# Nanobody design against a Bacteroidota proteinase inhibitor I4 serpin

The target is proteinase inhibitor I4 serpin from Bacteroidota, possibly a single domain of it: MKKNVFLILVCSTVCFISCSDNDDNGRCGLEPQVGNCDAAIPKFYFDKEEQKCKEFTWGGCGGVVPFDTLEECLECEK

The starting binder is a nanobody (VHH), numbered sequentially along its chain: QVQLQESGGGLVQPGGSLRLSCAASGSTSNIRPMGWYRQVPGKERELVATISRGGSTYFADSARGRFTISRGNAKNTVYLQMNNLKPEDTAVYYCWSTSIDNPFEKTWGQGTQVTVSS

The two are predicted to dock like this:
């Protein structure tokens, strides 16, 4: 009986850590991006670490704008 | 490090005007948007107005048409002209800014009290 060491590999286990089904409508998981334009427009996103909606200042073009209003974002806090 | 210093708050009667100023100092070369929030005790801060480095502005509905925002020389000073003030405008007004290096984290001033009371 010389197989005292089975490196049972974890290989199989690494598969799931990604249970990110917490993005209830998808937009809750979007990361905001300011874009390259020089406007200063308030928009909103859901911060998954704090579990709170936050405001950011969008540049007016491009980037990623998860929510246009706080009310829309607040659905992520439920 | 950026520091923001507000001034210009005070007591005014309904219908009156005030001009708030905010001066940024320290490492100001990376400042992009600046603006104003206000806070009534017991409530969350709410946006009043923003101005970009290039001069583009945005106003909350409660301020649109009554307030104007401008940015001084060198882009490190912002002014809020508040006209036709109403009791609902009573709050602590905070200047804020963000930088190109950390655009999601505002730097705040200390706040200046605006009181509109008959």
């Amino acid at each position: 009986m010389k197989k005292n060491v089975f490196l049972i590999l974890v290989c199989s286990t690494v598969c799931f850590i990604s249970c990110s089904d917490n993005d209830d409508n998808g937009r809750c998981g979007l990361e905001p991006q300011v874009g390259n334009c020089d406007a200063a427009i308030p928009k909103f996103y859901f911060d998954k670490e704090e579990q709170k909606c936050k405001e950011f200042t969008w540049g007016g073009c491009g980037g990623v704008v998860p929510f246009d209003t706080l009310e829309e974002c607040l659905e992520c806090e439920k | 490090q950026v520091q923001l210093q507000e001034s210009g708050g005070g007591l005014v009667q309904p219908g009156g005007s005030l001009r708030l100023s905010c001066a940024a100092s320290g490492s100001t070369s990376n400042i992009r948007p600046m603006g104003w929030y206000r806070q009534v005790p017991g409530k969350e801060r709410e946006l009043v107005a923003t101005i970009s480095r290039g001069g583009s502005t945005y106003f909350a509905d409660s301020a649109r048409g009554r307030f104007t925002i401008s940015r001084g020389n060198a882009k490190n000073t912002v002014y809020l002209q508040m006209n036709n003030l109403k009791p609902e405008d009573t709050a602590v007004y905070y200047c804020w800014s963000t930088s190109i290096d950390n655009p999601f984290e505002k730097t705040w001033g200390q706040g200046t009290q605006v009181t509109v009371s008959s």

All structures and binding outcomes here come from computational prediction, and none are measured.

1. The variant carries S52R in CDR2. Binder S52 hydrogen bonds to the side chain and backbone of target D38 and rests against D38 and A39, in a target loop. Compared with the starting design, S52R is predicted to reduce affinity sharply. No reliable complex emerges, and the replacement is dropped. Arginine could in principle pair with aspartate, but it is probably too long for a position so close to the loop.

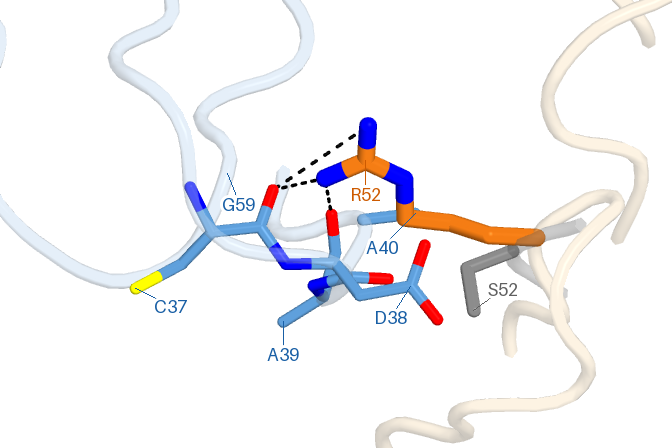
S52R near target D38, A39 and A40, with the old side chain in gray, the new one in orange and target residues in blue. These views use one predicted model apiece and draw its polar contacts as dashes; the text follows the consensus of the predictions, so the two can differ.

2. The variant combines P33R, S56I, F104Y and K106A. Binder P33, in CDR1, lies against target T57, and S56, in CDR2, grazes target D38 and A39. In CDR3, F104 sits on target P32, V34 and F56, while K106 forms a salt bridge with target E55. The predicted grip is far looser than before, with no dependable placement on the target, so the starting design stays. Losing the salt bridge or bringing a hydroxyl to a nonpolar patch could each be costly, but the effects cannot be separated.

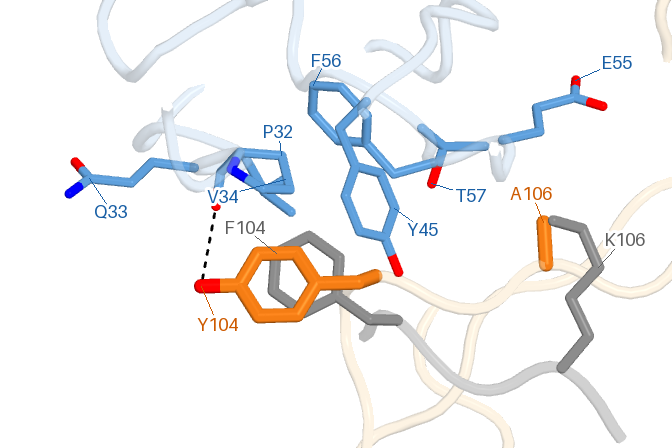
F104Y and K106A with target P32, V34, E55 and F56.

3. The replacements are S52Q, R53G, G54M and Y58W, all in CDR2. Binder S52 and the backbone of G54 hydrogen bond to target D38, R53 brushes the same residue, and Y58 leans on target P42. In the prediction, this variant engages the target much less strongly than the starting design. Its position is uncertain and it is set aside. Enlarging several side chains may crowd the target loop, though no single replacement can be blamed.

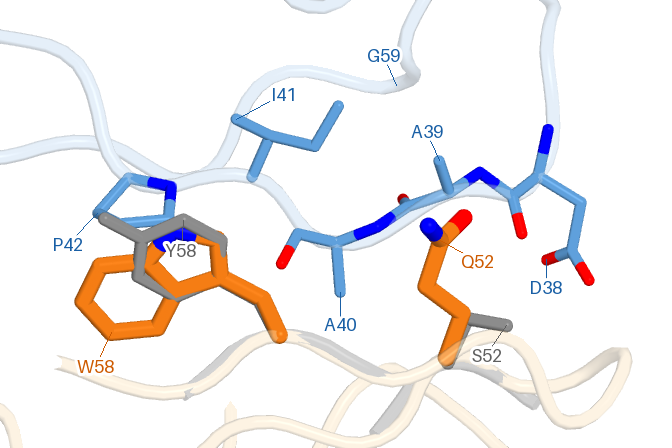
S52Q and Y58W laid onto the earlier design's pose, near target D38, A39, A40 and P42.

4. Y58M replaces the binder ring that lies against target P42. The prediction for Y58M: a much worse binder. No convincing complex forms, and tyrosine is kept. Aromatic rings stack well on proline, and a flexible methionine probably cannot supply the same flat surface.

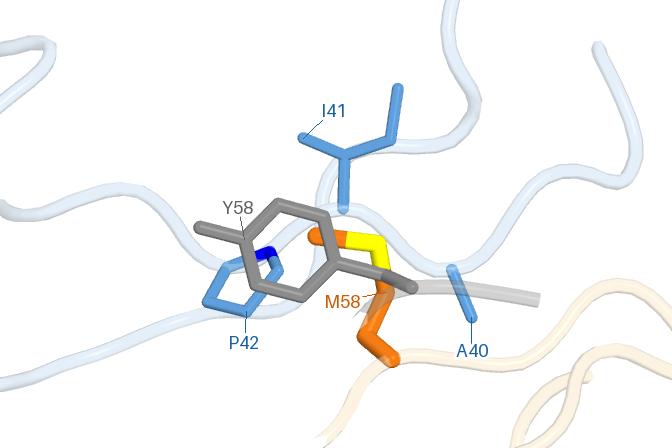
Y58M beside target A40, I41 and P42.

5. F104L changes the CDR3 residue that covers target P32, V34 and F56. With F104L installed, the binder is predicted to be superior, and this becomes the best design so far. L104 keeps the packing against target P32 and F56 but gives up V34. The contacts alone do not explain the gain, although a smaller hydrophobic side chain may settle into this patch more easily.

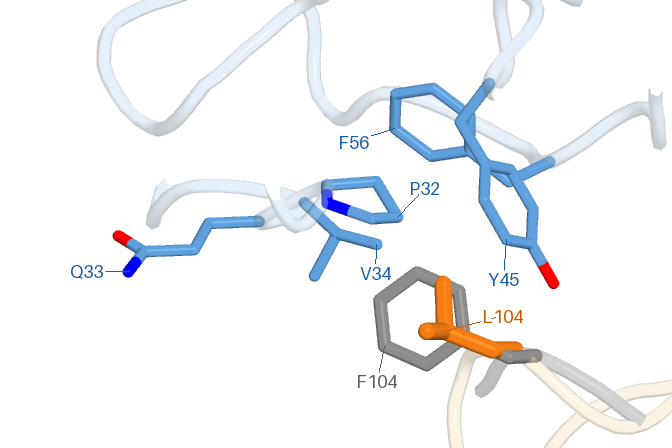
F104L with target P32, V34 and F56.

6. The variant adds T50Q, S52R, S56G and K106T to the F104L design. Binder T50 touches target A40 and hydrogen bonds to its backbone, S52 bonds to target D38, S56 skims target D38 and A39, and K106 pairs with target E55. The modelled interaction loses a great deal of strength against the best design so far. It has no trustworthy geometry, and the set is discarded. S52R was damaging alone and may be enough to account for this, so little is learned about the others.

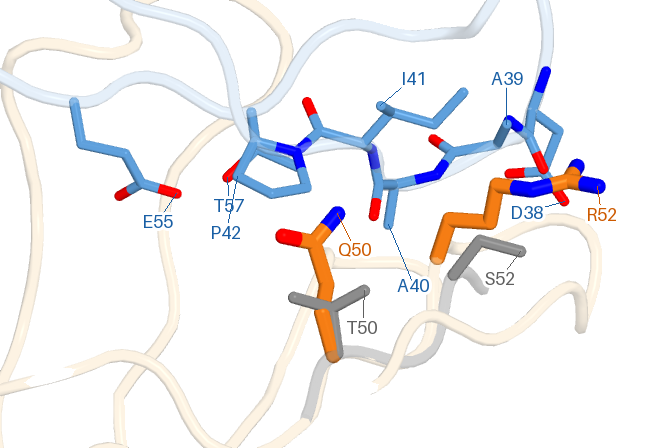
S52R and T50Q laid onto the earlier design's pose, near target D38, A39 and A40.

7. The replacements are P33T, S52D, R53N and P103V. Binder P33 contacts target T57, S52 bonds to target D38, R53 lightly touches D38, and P103 rests on target V34. Compared with the best design so far, the set is predicted to reduce affinity greatly. The binder finds no clear placement, and none of these is retained. An aspartate next to target D38 would be expected to repel it, and removing prolines may loosen the binder's loops, but neither idea is tested alone.

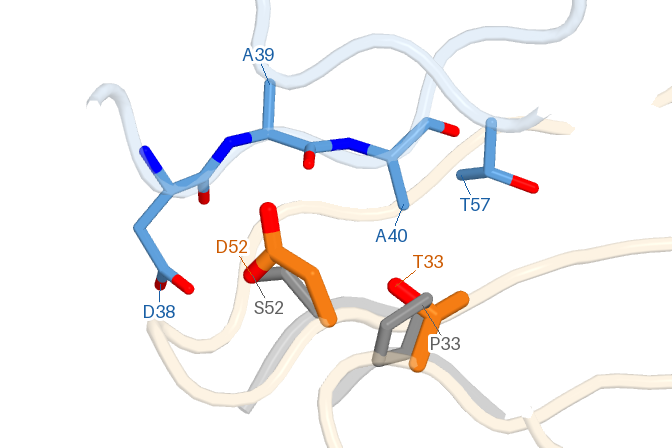
S52D and P33T laid onto the earlier design's pose, near target D38, A39, A40 and T57.

8. E105W alters a CDR3 residue that has no lasting contact with the target. The variant's predicted grip is looser than before, so E105 stays. W105 makes no stable contact either, leaving the loss unexplained by contacts. The effect may be indirect, through the shape of CDR3 or the removal of a negative charge near target K54.

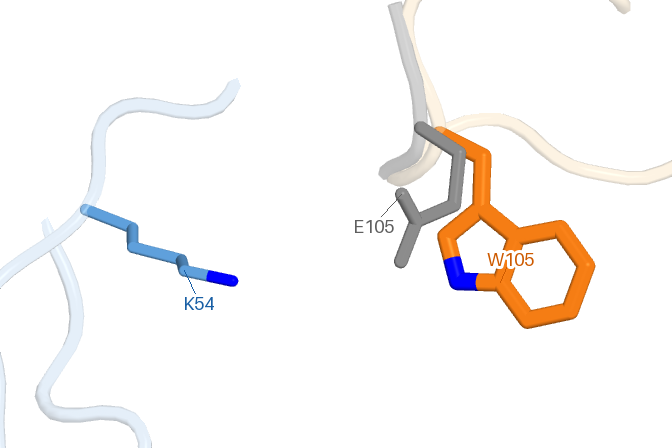
E105W and target K54.

9. S52G removes the binder side chain that hydrogen bonds to target D38 and lies against D38 and A39. The variant is computed to engage the target about as strongly as the best design so far, and it is not adopted. G52 only grazes target D38, A39 and A40, and binder G54 loses its bond to D38. Meanwhile binder R32 gains a salt bridge to D38, and binder R53 packs against D38 with a backbone-to-backbone hydrogen bond. These new contacts appear to compensate, suggesting that serine is dispensable.

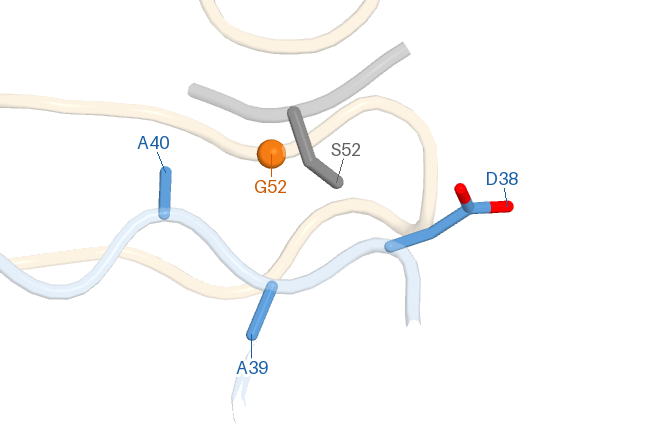
S52G with target D38, A39 and A40.

10. The variant combines P33A, S52V, S56N and D101Y. Binder P33 sits against target T57, S52 bonds to target D38, S56 brushes target D38 and A39, and D101, in CDR3, makes no persistent contact. The prediction for this set: a much better binder, and all four replacements enter the best design so far. V52 packs against target A39 and A40, while N56 lies against target D38 and hydrogen bonds to its backbone. A33 only skims target T57, and Y101 has no regular partner.

Elsewhere, binder R32 now touches target V34 and bonds to the backbone of target T57, and binder Y58 extends its contact to target A40. Binder T50 loses its hydrogen bond to A40, and binder W96 no longer packs on target T57. A compact hydrophobic residue plausibly suits the target's alanines while asparagine takes over the polar contact, but the gain belongs to the set as a whole.

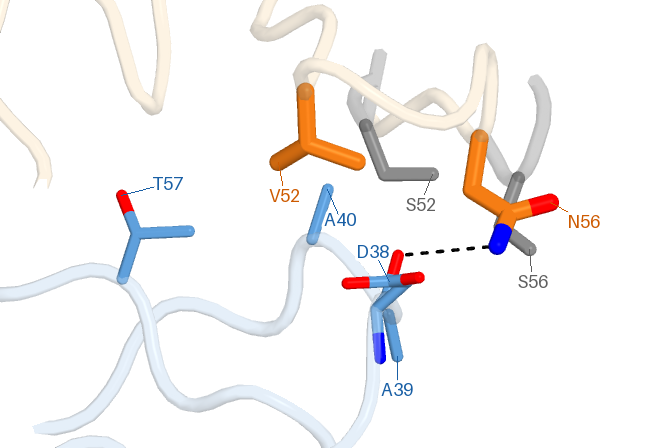
S52V and S56N with target D38, A39 and A40.

11. N56L replaces the binder residue that lies against target D38 and bonds to its backbone. With N56L installed, the binder is expected to be inferior, and asparagine is retained. L56 packs against target A39 instead. Leucine is similar in size but its side chain cannot hydrogen bond, which suggests that the polar contact with D38 is worth more than the new nonpolar one.

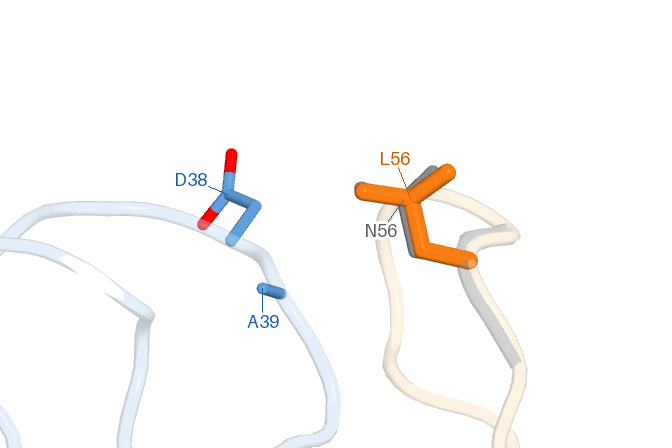
N56L with target D38 and A39.

12. N56R changes the same binder asparagine, the partner of the target D38 backbone. The predicted interaction is far weaker than that of the best design so far. No credible complex results, and the replacement is dropped. Opposite charge is apparently not enough near D38; the position seems to favor a short polar group that can meet the backbone at close range.

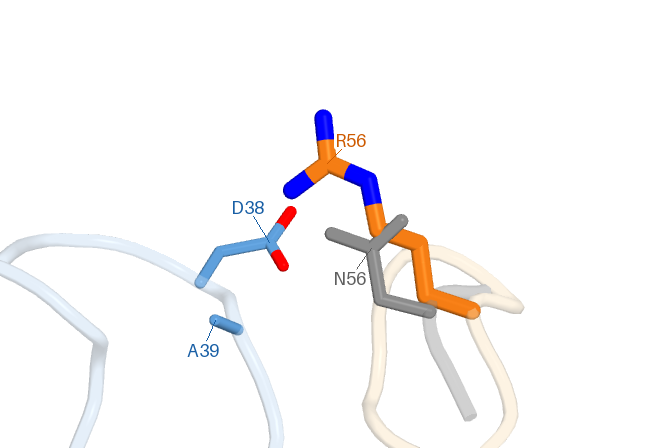
N56R with target D38 and A39.

13. A33L changes the CDR1 residue that just reaches target T57. Compared with the best design so far, A33L is predicted to reduce affinity steeply. The docking is uncertain, and alanine stays. Proline and alanine are both accommodated here, so there is probably too little room for a longer side chain. That also fits the earlier sets containing P33R and, less clearly, the branched P33T.

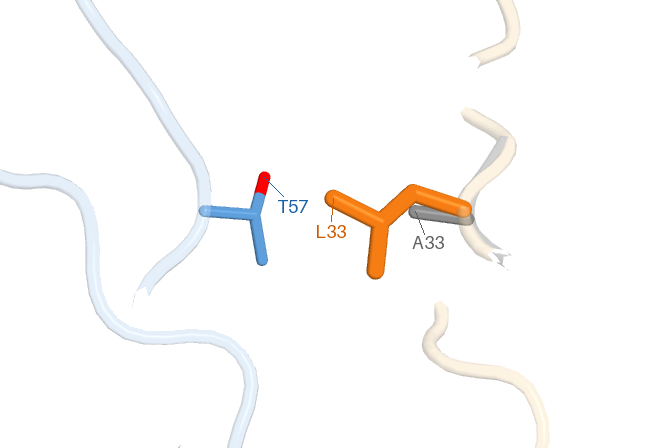
A33L laid onto the earlier design's pose, next to target T57.

14. The replacements are T50D, N56R, Y58K and P103D. Binder T50 touches target A40, N56 bonds to the target D38 backbone, Y58 covers target A40 and P42, and P103 meets target V34. The modelled grip is much looser than before, with no well-defined complex, and the set is not carried forward. N56R alone could explain this. The other replacements put charges against nonpolar target residues, which is unlikely to help.

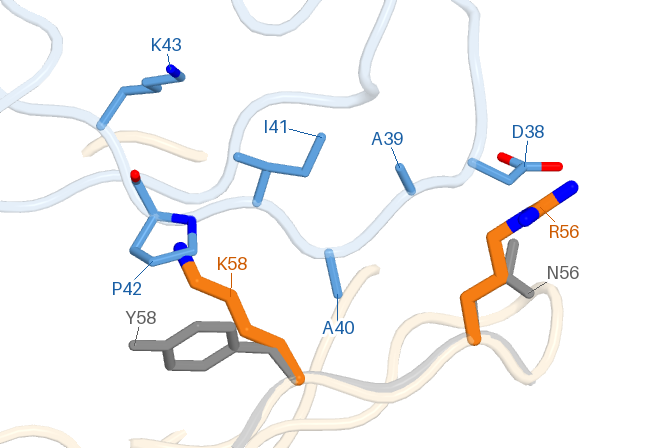
N56R and Y58K laid onto the earlier design's pose, near target D38, A39, A40 and P42.

15. The variant carries R32Y, V52A, Y58L and L104I. Binder R32 contacts target V34 and the backbone of target T57, V52 rests on target A39 and A40, Y58 on target A40 and P42, and L104 on target P32 and F56. It is predicted to engage the target far less strongly than the best design so far, which is kept. The binder cannot be placed with confidence. Losing the ring at binder position 58 echoes Y58M, but any of the other changes may contribute.

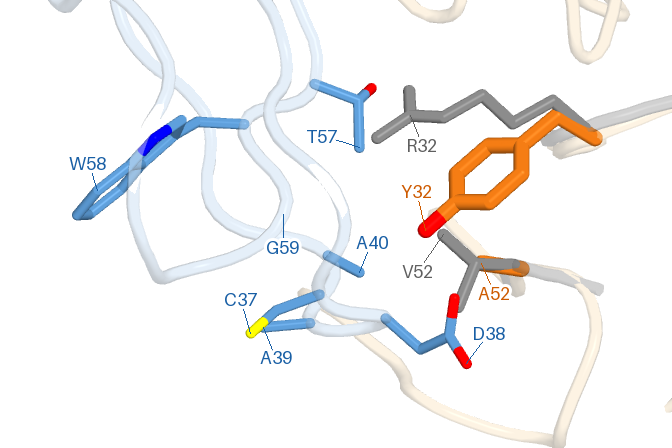
R32Y and V52A laid onto the earlier design's pose, near target A39, A40 and T57.

16. T57P changes the binder's own T57, a CDR2 residue that grazes target A40. The prediction for T57P: a much worse binder, so it is dropped. P57 has no consistent target contact. Binder R32 leaves target V34 and gains hydrogen bonds to target T57 and the target A39 backbone. Binder T50 regains its bond to the target A40 backbone, while binder Y58 loses A40. Proline probably distorts the backbone between binder N56 and Y58, and the added hydrogen bonds do not seem to offset the lost packing.

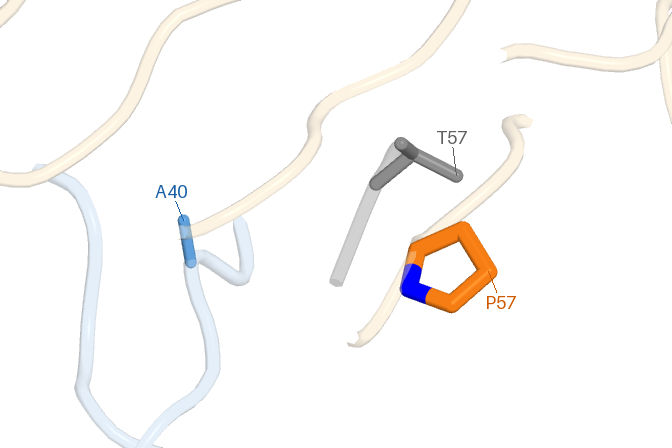
Binder T57P and target A40.

17. T57M replaces the same binder threonine, in light contact with target A40. With T57M installed, the binder is predicted to be roughly equivalent, and the best design so far is unchanged. M57 also only brushes A40, so its extra length probably finds nothing to fill.

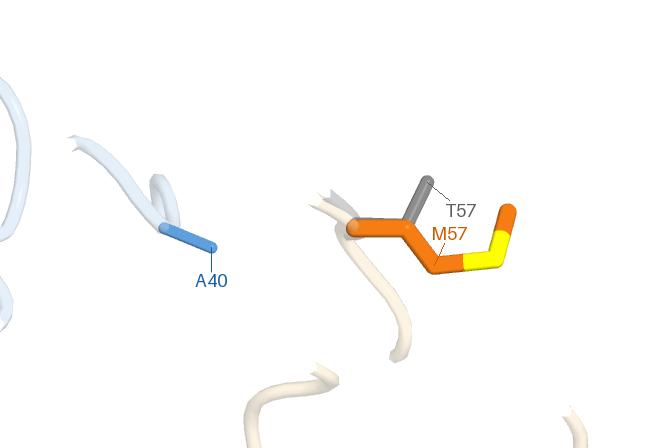
Binder T57M and target A40.

18. T57V swaps the hydroxyl of binder T57, at the edge of target A40, for a methyl group. The computed interaction keeps about the strength of the best design so far, and threonine stays. V57 makes the same faint contact. The side chain here seems to matter little, provided the backbone is undisturbed.

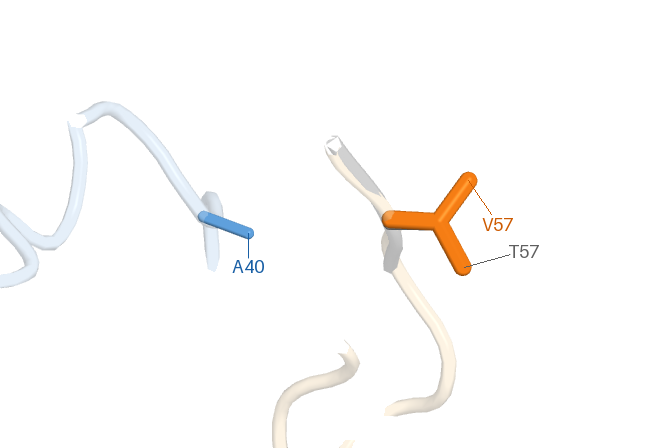
Binder T57V and target A40.

The best design overall is variant 10, which carries P33A, S52V, S56N, D101Y and F104L. It is predicted to bind far better than the starting design, with a confidently modelled interface.

Its sequence is: QVQLQESGGGLVQPGGSLRLSCAASGSTSNIRAMGWYRQVPGKERELVATIVRGGNTYFADSARGRFTISRGNAKNTVYLQMNNLKPEDTAVYYCWSTSIYNPLEKTWGQGTQVTVSS

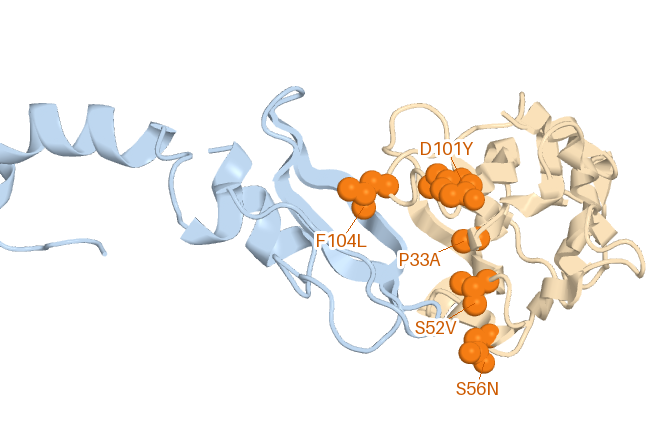
The final complex, with the target in pale blue, the binder in pale orange and side chains that differ from the start as orange spheres.

Along the target stretch from D38 to P42, the predictions favor compact side chains and an aromatic ring. Binder V52 and T50 meet the target's alanines, N56 offers a short polar group to the D38 backbone, and Y58 covers A40 and P42, with framework L47 also on P42. On the target's nonpolar P32, V34 and F56 patch, they favor leucine over phenylalanine at binder position 104, alongside P103. The favored design also holds target E55 through a hydrogen bond from binder Y37 and a salt bridge from K106, and links target V34 and T57 through binder R32, although none of these residues is changed alone.

The predictions disfavor arginine at binder position 52 or 56 despite the nearby target D38, as well as leucine at 56, a large side chain at 33, loss of the ring at 58 and tryptophan at 105. Binder position 57 tolerates threonine, methionine or valine, but proline there is predicted to weaken binding greatly.